# Side-chain substitutions in a minibinder against ribonuclease H

The target is ribonuclease H from Hyphomicrobiales, an enzyme that cleaves the RNA strand of RNA–DNA hybrids.

Target sequence: MSNEAIIFTDGACLGNPGPGGYAAVITIAGEEQVIVGRDRSTTNNKMEMTAAIKAIEAVPQGLPIVIHSDSQYVIKGATEWLRGWKAKGWRKADGKPVLNQDLWMQMDVLMVGRKITWKWVKGHAGHPENERADRLANWEAVRAAAGAGTDSTAVEAATA

Starting minibinder, 83 residues: SDWEEDFRAGIRFIKRLAKEGNLEALEVSALLMLRFQAAFGLGEEARRRAIAKIRESLERVAEAVKEGKSAEEIRELGRELLQ

The site combines a target helix, running through R135, N138, W139, V142, R143, A145 and A146, with a loop carrying L14. On the binder's first helix, F7 meets target W139, I11 meets N138, and I14, K15 and A18 gather around target L14. Binder W3 rests against target R135, with which binder E4 forms a salt bridge. From the second helix, A30, L31, L34, F36 and Q37 cover the target helix between W139 and A146.

All structures and binding effects here are computed predictions, not experimental measurements. Each variant is compared with the template, meaning the best design so far.

## G41S

Replacing glycine with serine in the binder's second helix is predicted to be neutral. Neither residue makes a lasting contact with the target, so the added hydroxyl appears to have no partner there. The template keeps G41.

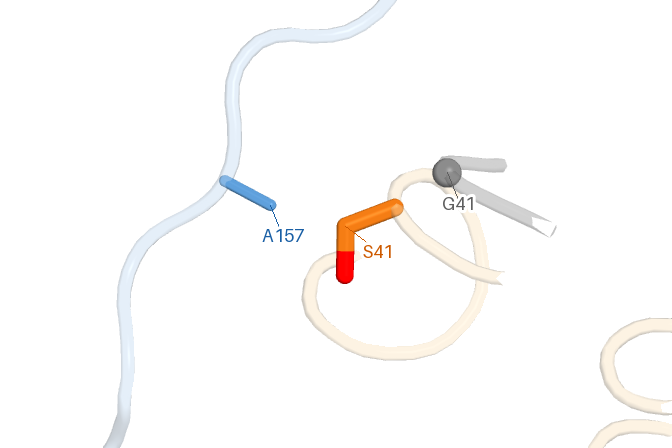
G41S with target A157; close-ups show the old side chain in gray, the new one in orange and target residues in blue. In every panel, a dashed line is a polar contact in that particular model; the description keeps to bonds found in a majority of the models.

## A18R

With A18R in the first helix, the modelled interface deteriorates sharply. Alanine sits against target L14, whereas the arginine variant cannot be placed reliably on the target. A long, charged side chain probably fits poorly beside this hydrophobic loop residue, and A18 stays.

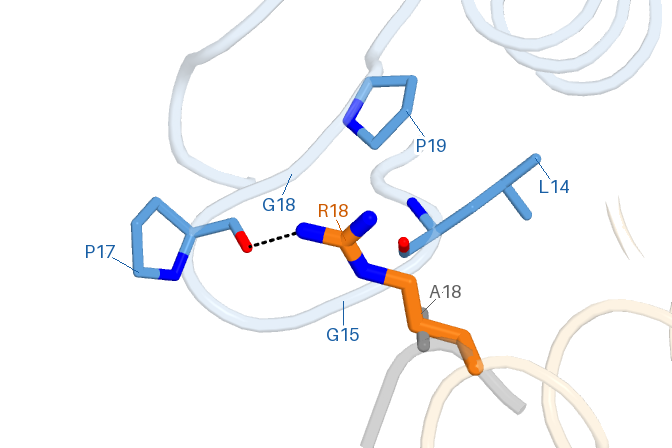
A18R beside target L14, G15, P17, G18 and P19.

## L34K

This second-helix substitution is predicted to be strongly deleterious. Leucine lies across target V142, R143 and A146, and with lysine no dependable binding arrangement emerges. The likely cost is burying a charge where a nonpolar side chain fitted. L34 is retained.

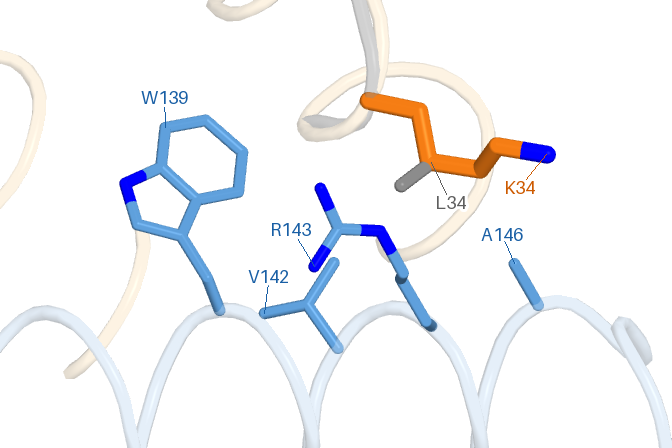
L34K, overlaid on the earlier design's pose, with target W139, V142, R143 and A146.

## I11M

The modelled interface improves greatly with I11M. At this first-helix position, isoleucine touches target N138, while methionine reaches V142. Binder E27 also gains a contact with target A146. Methionine is longer and unbranched, which plausibly lets it settle against the hydrophobic valine. This variant becomes the template.

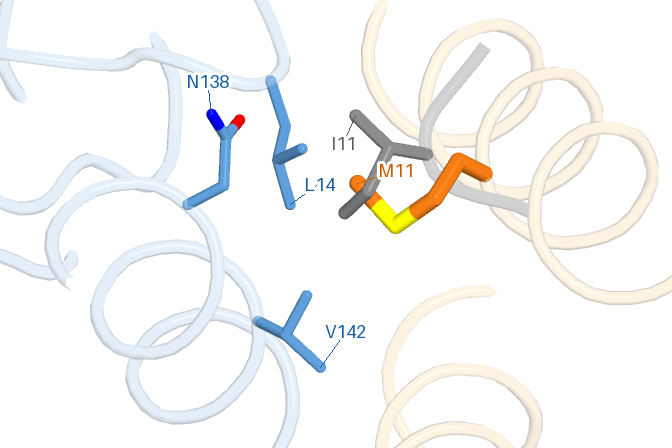
I11M with target L14, N138 and V142.

## M33G

Removing this second-helix side chain is predicted to be highly deleterious. Methionine only grazes target W139 and V142, and glycine still grazes W139, so the contacts explain little. Glycine's flexibility may destabilize the helix, or the missing side chain may leave a cavity. M33 stays.

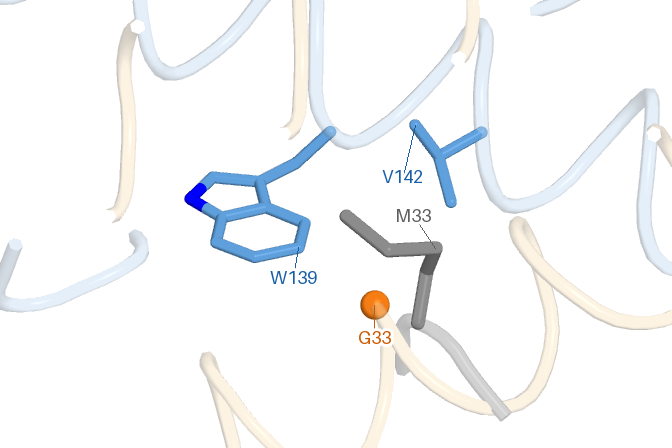
M33G near target W139 and V142.

## L34Y

Tyrosine at position 34 makes the modelled interface deteriorate severely. In the current template, leucine nestles among target W139, V142 and R143, but the variant's placement is uncertain. Together with L34K, this suggests a space suited to a moderately sized aliphatic group, with little tolerance for charge or a large ring. Leucine is kept.

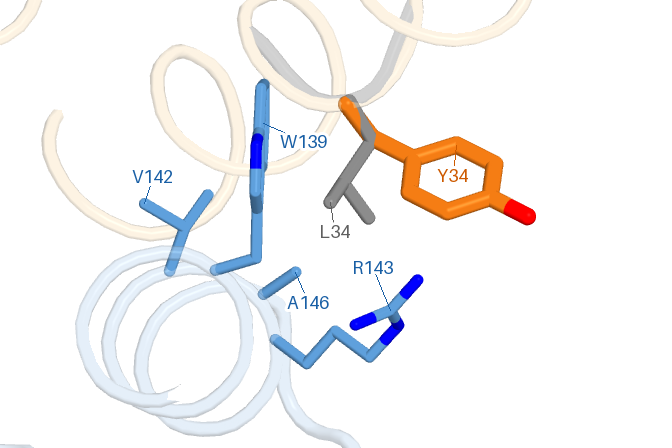
L34Y, superimposed on the earlier design's pose, with target W139, V142, R143 and A146.

## I14L

I14L, in the first helix, is predicted to be beneficial. Isoleucine contacts target L14 alone, whereas the new leucine touches both target L14 and V142. The two side chains have the same size, so moving the branch point outward may help bridge the target's loop and helix. The template now carries I11M and I14L.

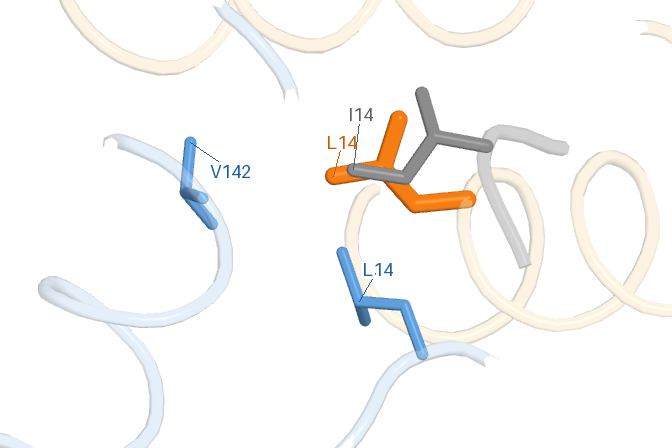
Binder I14L with target L14 and V142.

## E27K

Reversing the charge at this second-helix position is predicted to be neutral. Glutamate and lysine both lean on target A146, presumably through their methylene groups, as alanine offers no charge to pair with. E27 remains.

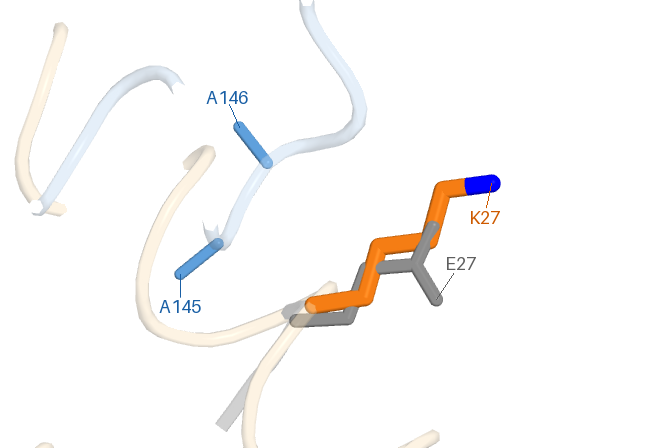
E27K beside target A145 and A146.

## A30W

The modelled interface deteriorates markedly with A30W. This second-helix alanine lies against target A145 and A146, and the tryptophan variant finds no reliable docking position. Facing alanines let helices approach closely, so a bulky indole probably forces them apart. The template keeps A30.

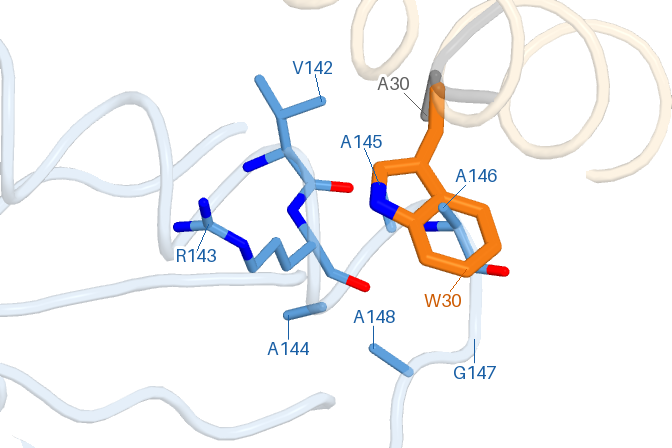
A30W, overlaid on the earlier design's pose, with target residues V142 through A148.

## W3D

W3D leaves the modelled interface essentially unchanged. In this template, the tryptophan in the binder's N-terminal loop only brushes target R135. Aspartate forms no persistent contact, despite having the opposite charge to arginine. Neither seems to contribute much, and the substitution is not carried forward.

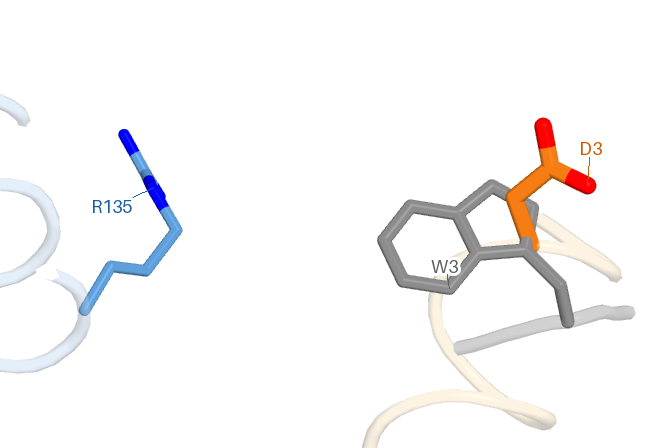
W3D with target R135.

## E4Y

At the start of the first helix, E4Y is predicted to be strongly deleterious. Neither residue holds a steady target contact here, so the contacts do not account for the result. Glutamate did pair with target R135 in the starting design, and a looser electrostatic role is possible. E4 stays.

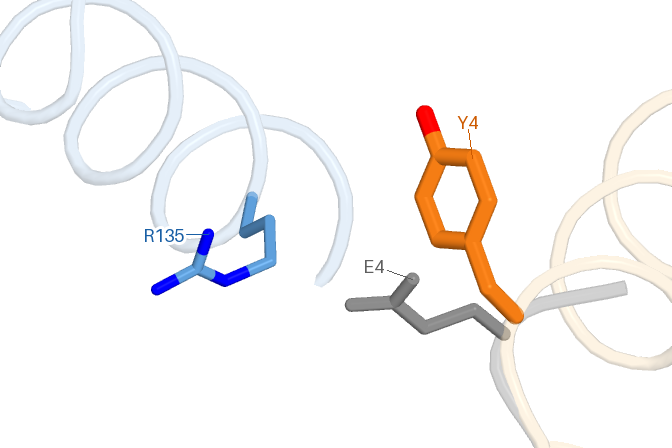
E4Y with target R135.

## L14F

The modelled interface deteriorates when binder L14 becomes phenylalanine. Both side chains touch target L14 and V142. Elsewhere, binder F7 gains target N138 and binder M33 gains W139 and V142, while binder E27 loses A146. The larger ring may shift the packing unfavorably even as it adds contacts. Leucine is retained.

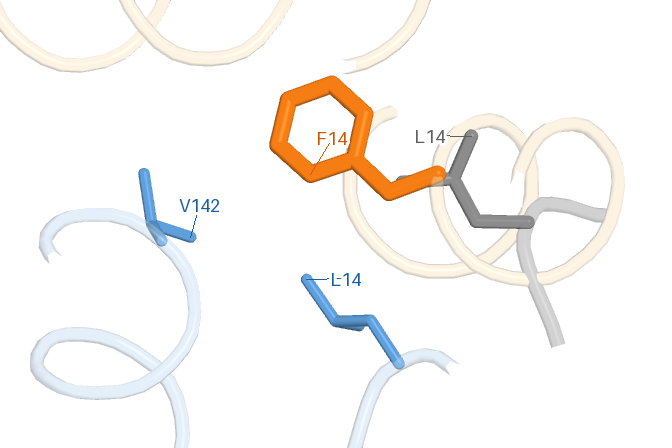
Binder L14F with target L14 and V142.

## E27I

E27I is predicted to be neutral. Isoleucine contacts target A148 and G149 in place of A146, and binder L14 loses its contact with target V142. These changes may offset one another, or each may matter little. The template is unchanged.

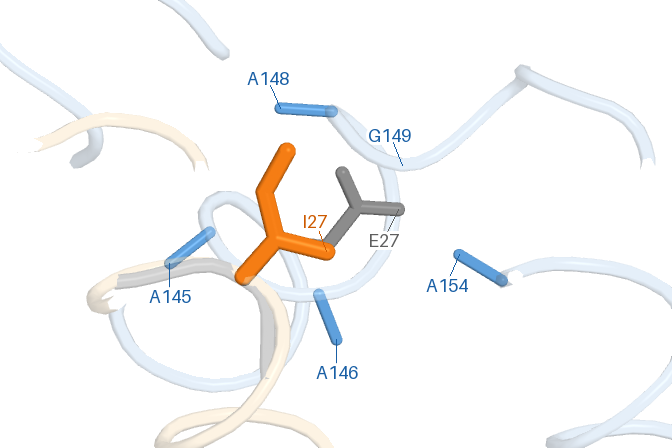
E27I, with the old binder overlaid on the new pose, near target A145, A146, A148, G149 and A154.

## F7Y

Adding a hydroxyl through F7Y improves the modelled interface. Either ring rests on target W139 from the first helix, but binder M33 now engages W139 while binder L34 lets go of it. No hydrogen bond is seen for the hydroxyl, so the benefit may come from repacking around the tryptophan. F7Y joins I11M and I14L in the template.

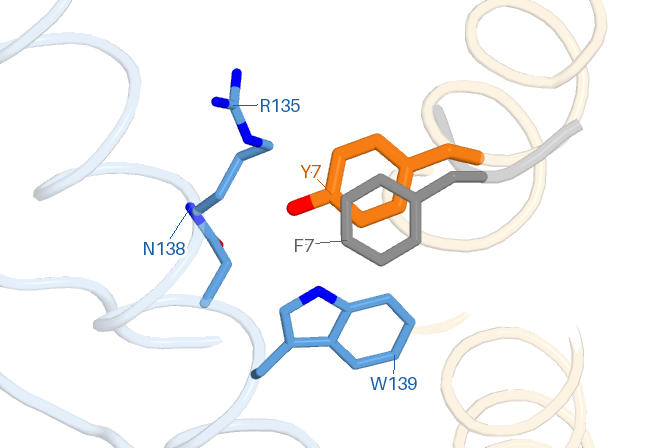
F7Y with target R135, N138 and W139.

## E27V

With valine at position 27, the predicted effect is neutral. Glutamate's contact with target A146 gives way to a glancing touch on A145 and A146. Acidic, basic and branched nonpolar residues all fare similarly, suggesting a permissive edge of the interface. E27 is kept.

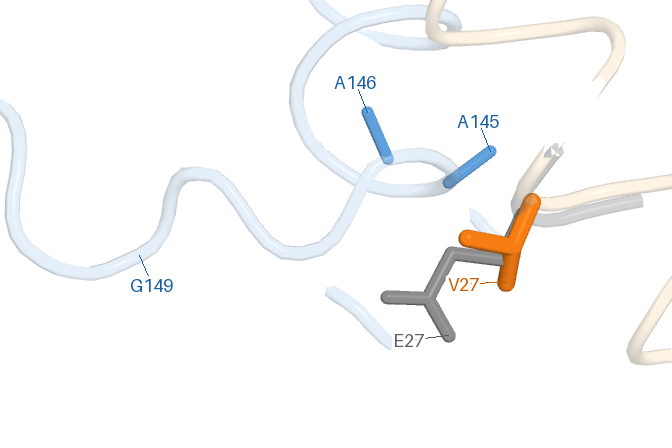
E27V near target A145, A146 and G149.

## L14F alongside Y7

On the template containing Y7, L14F is predicted to be strongly deleterious. Phenylalanine again keeps leucine's contacts with target L14 and V142, and binder E4 regains its salt bridge to target R135 without rescuing the variant. Losses on both templates suggest that the ring is too bulky here, although the contacts do not explain why this loss is larger. Binder L14 stays.

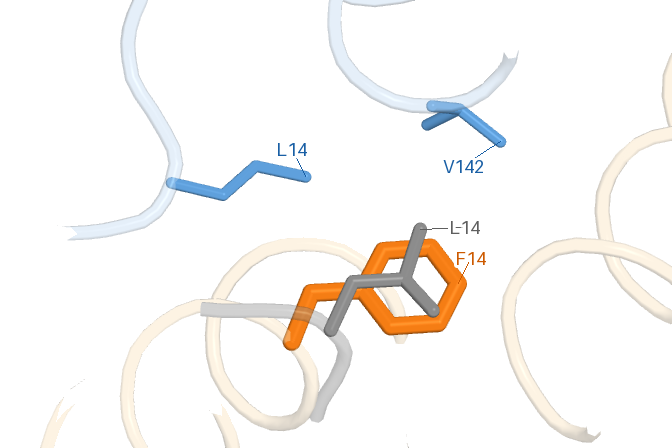
Binder L14F in the Y7 template, with target L14 and V142.

## L26I

The modelled interface deteriorates with L26I in the second helix. Leucine sits against target A145, which isoleucine only skims. Branching closer to the backbone probably shortens the side chain's useful reach, and the template retains L26.

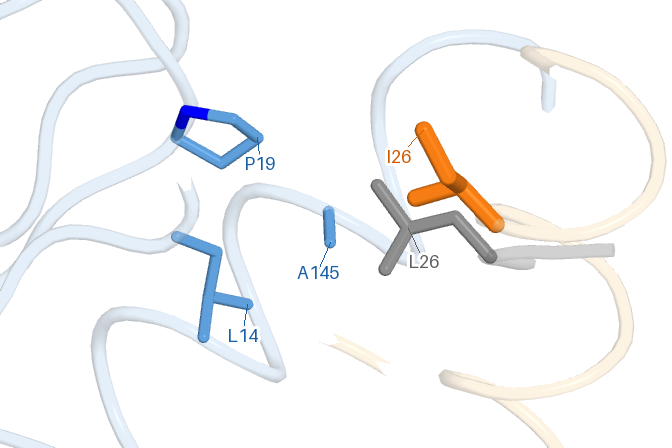
L26I with target L14, P19 and A145.

## The design with F7Y, I11M and I14L

The best design combines F7Y, I11M and I14L. It is predicted to be far better than the starting binder, and its interface is modelled with confidence.

Final sequence: SDWEEDYRAGMRFLKRLAKEGNLEALEVSALLMLRFQAAFGLGEEARRRAIAKIRESLERVAEAVKEGKSAEEIRELGRELLQ

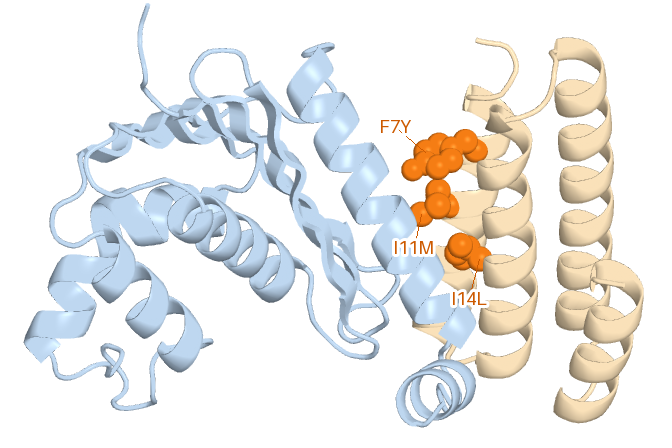
The whole final complex, with the target in pale blue, the binder in pale orange and side chains that differ from the start as orange spheres.

## What this target wants from a binder

The predictions favor closely fitted, largely nonpolar packing from two helices. On the binder's first helix, they prefer tyrosine at position 7 against target W139, flexible methionine at 11 against N138 and V142, and leucine at 14 between target L14 and V142. Binder K15 and a small A18 complete the contact with the loop.

On the second helix, they favor leucine at 26 against target A145, alanine at 30 facing A145 and A146, and leucine at 34 over V142 and R143. Binder M33, F36 and Q37 surround target W139, with Q37 also hydrogen bonding to R143, and binder L31 meets A146. Positions 31, 36 and 37 are not varied, so their preferences remain open.

Binder positions 3, 27 and 41 tolerate the substitutions tried but gain nothing from them. The predictions argue against bulky residues at 18 and 30, lysine or tyrosine at 34, phenylalanine at 14 and isoleucine at 26. They also disfavor glycine at 33 and tyrosine at 4, so a residue with little target contact is not necessarily free to change.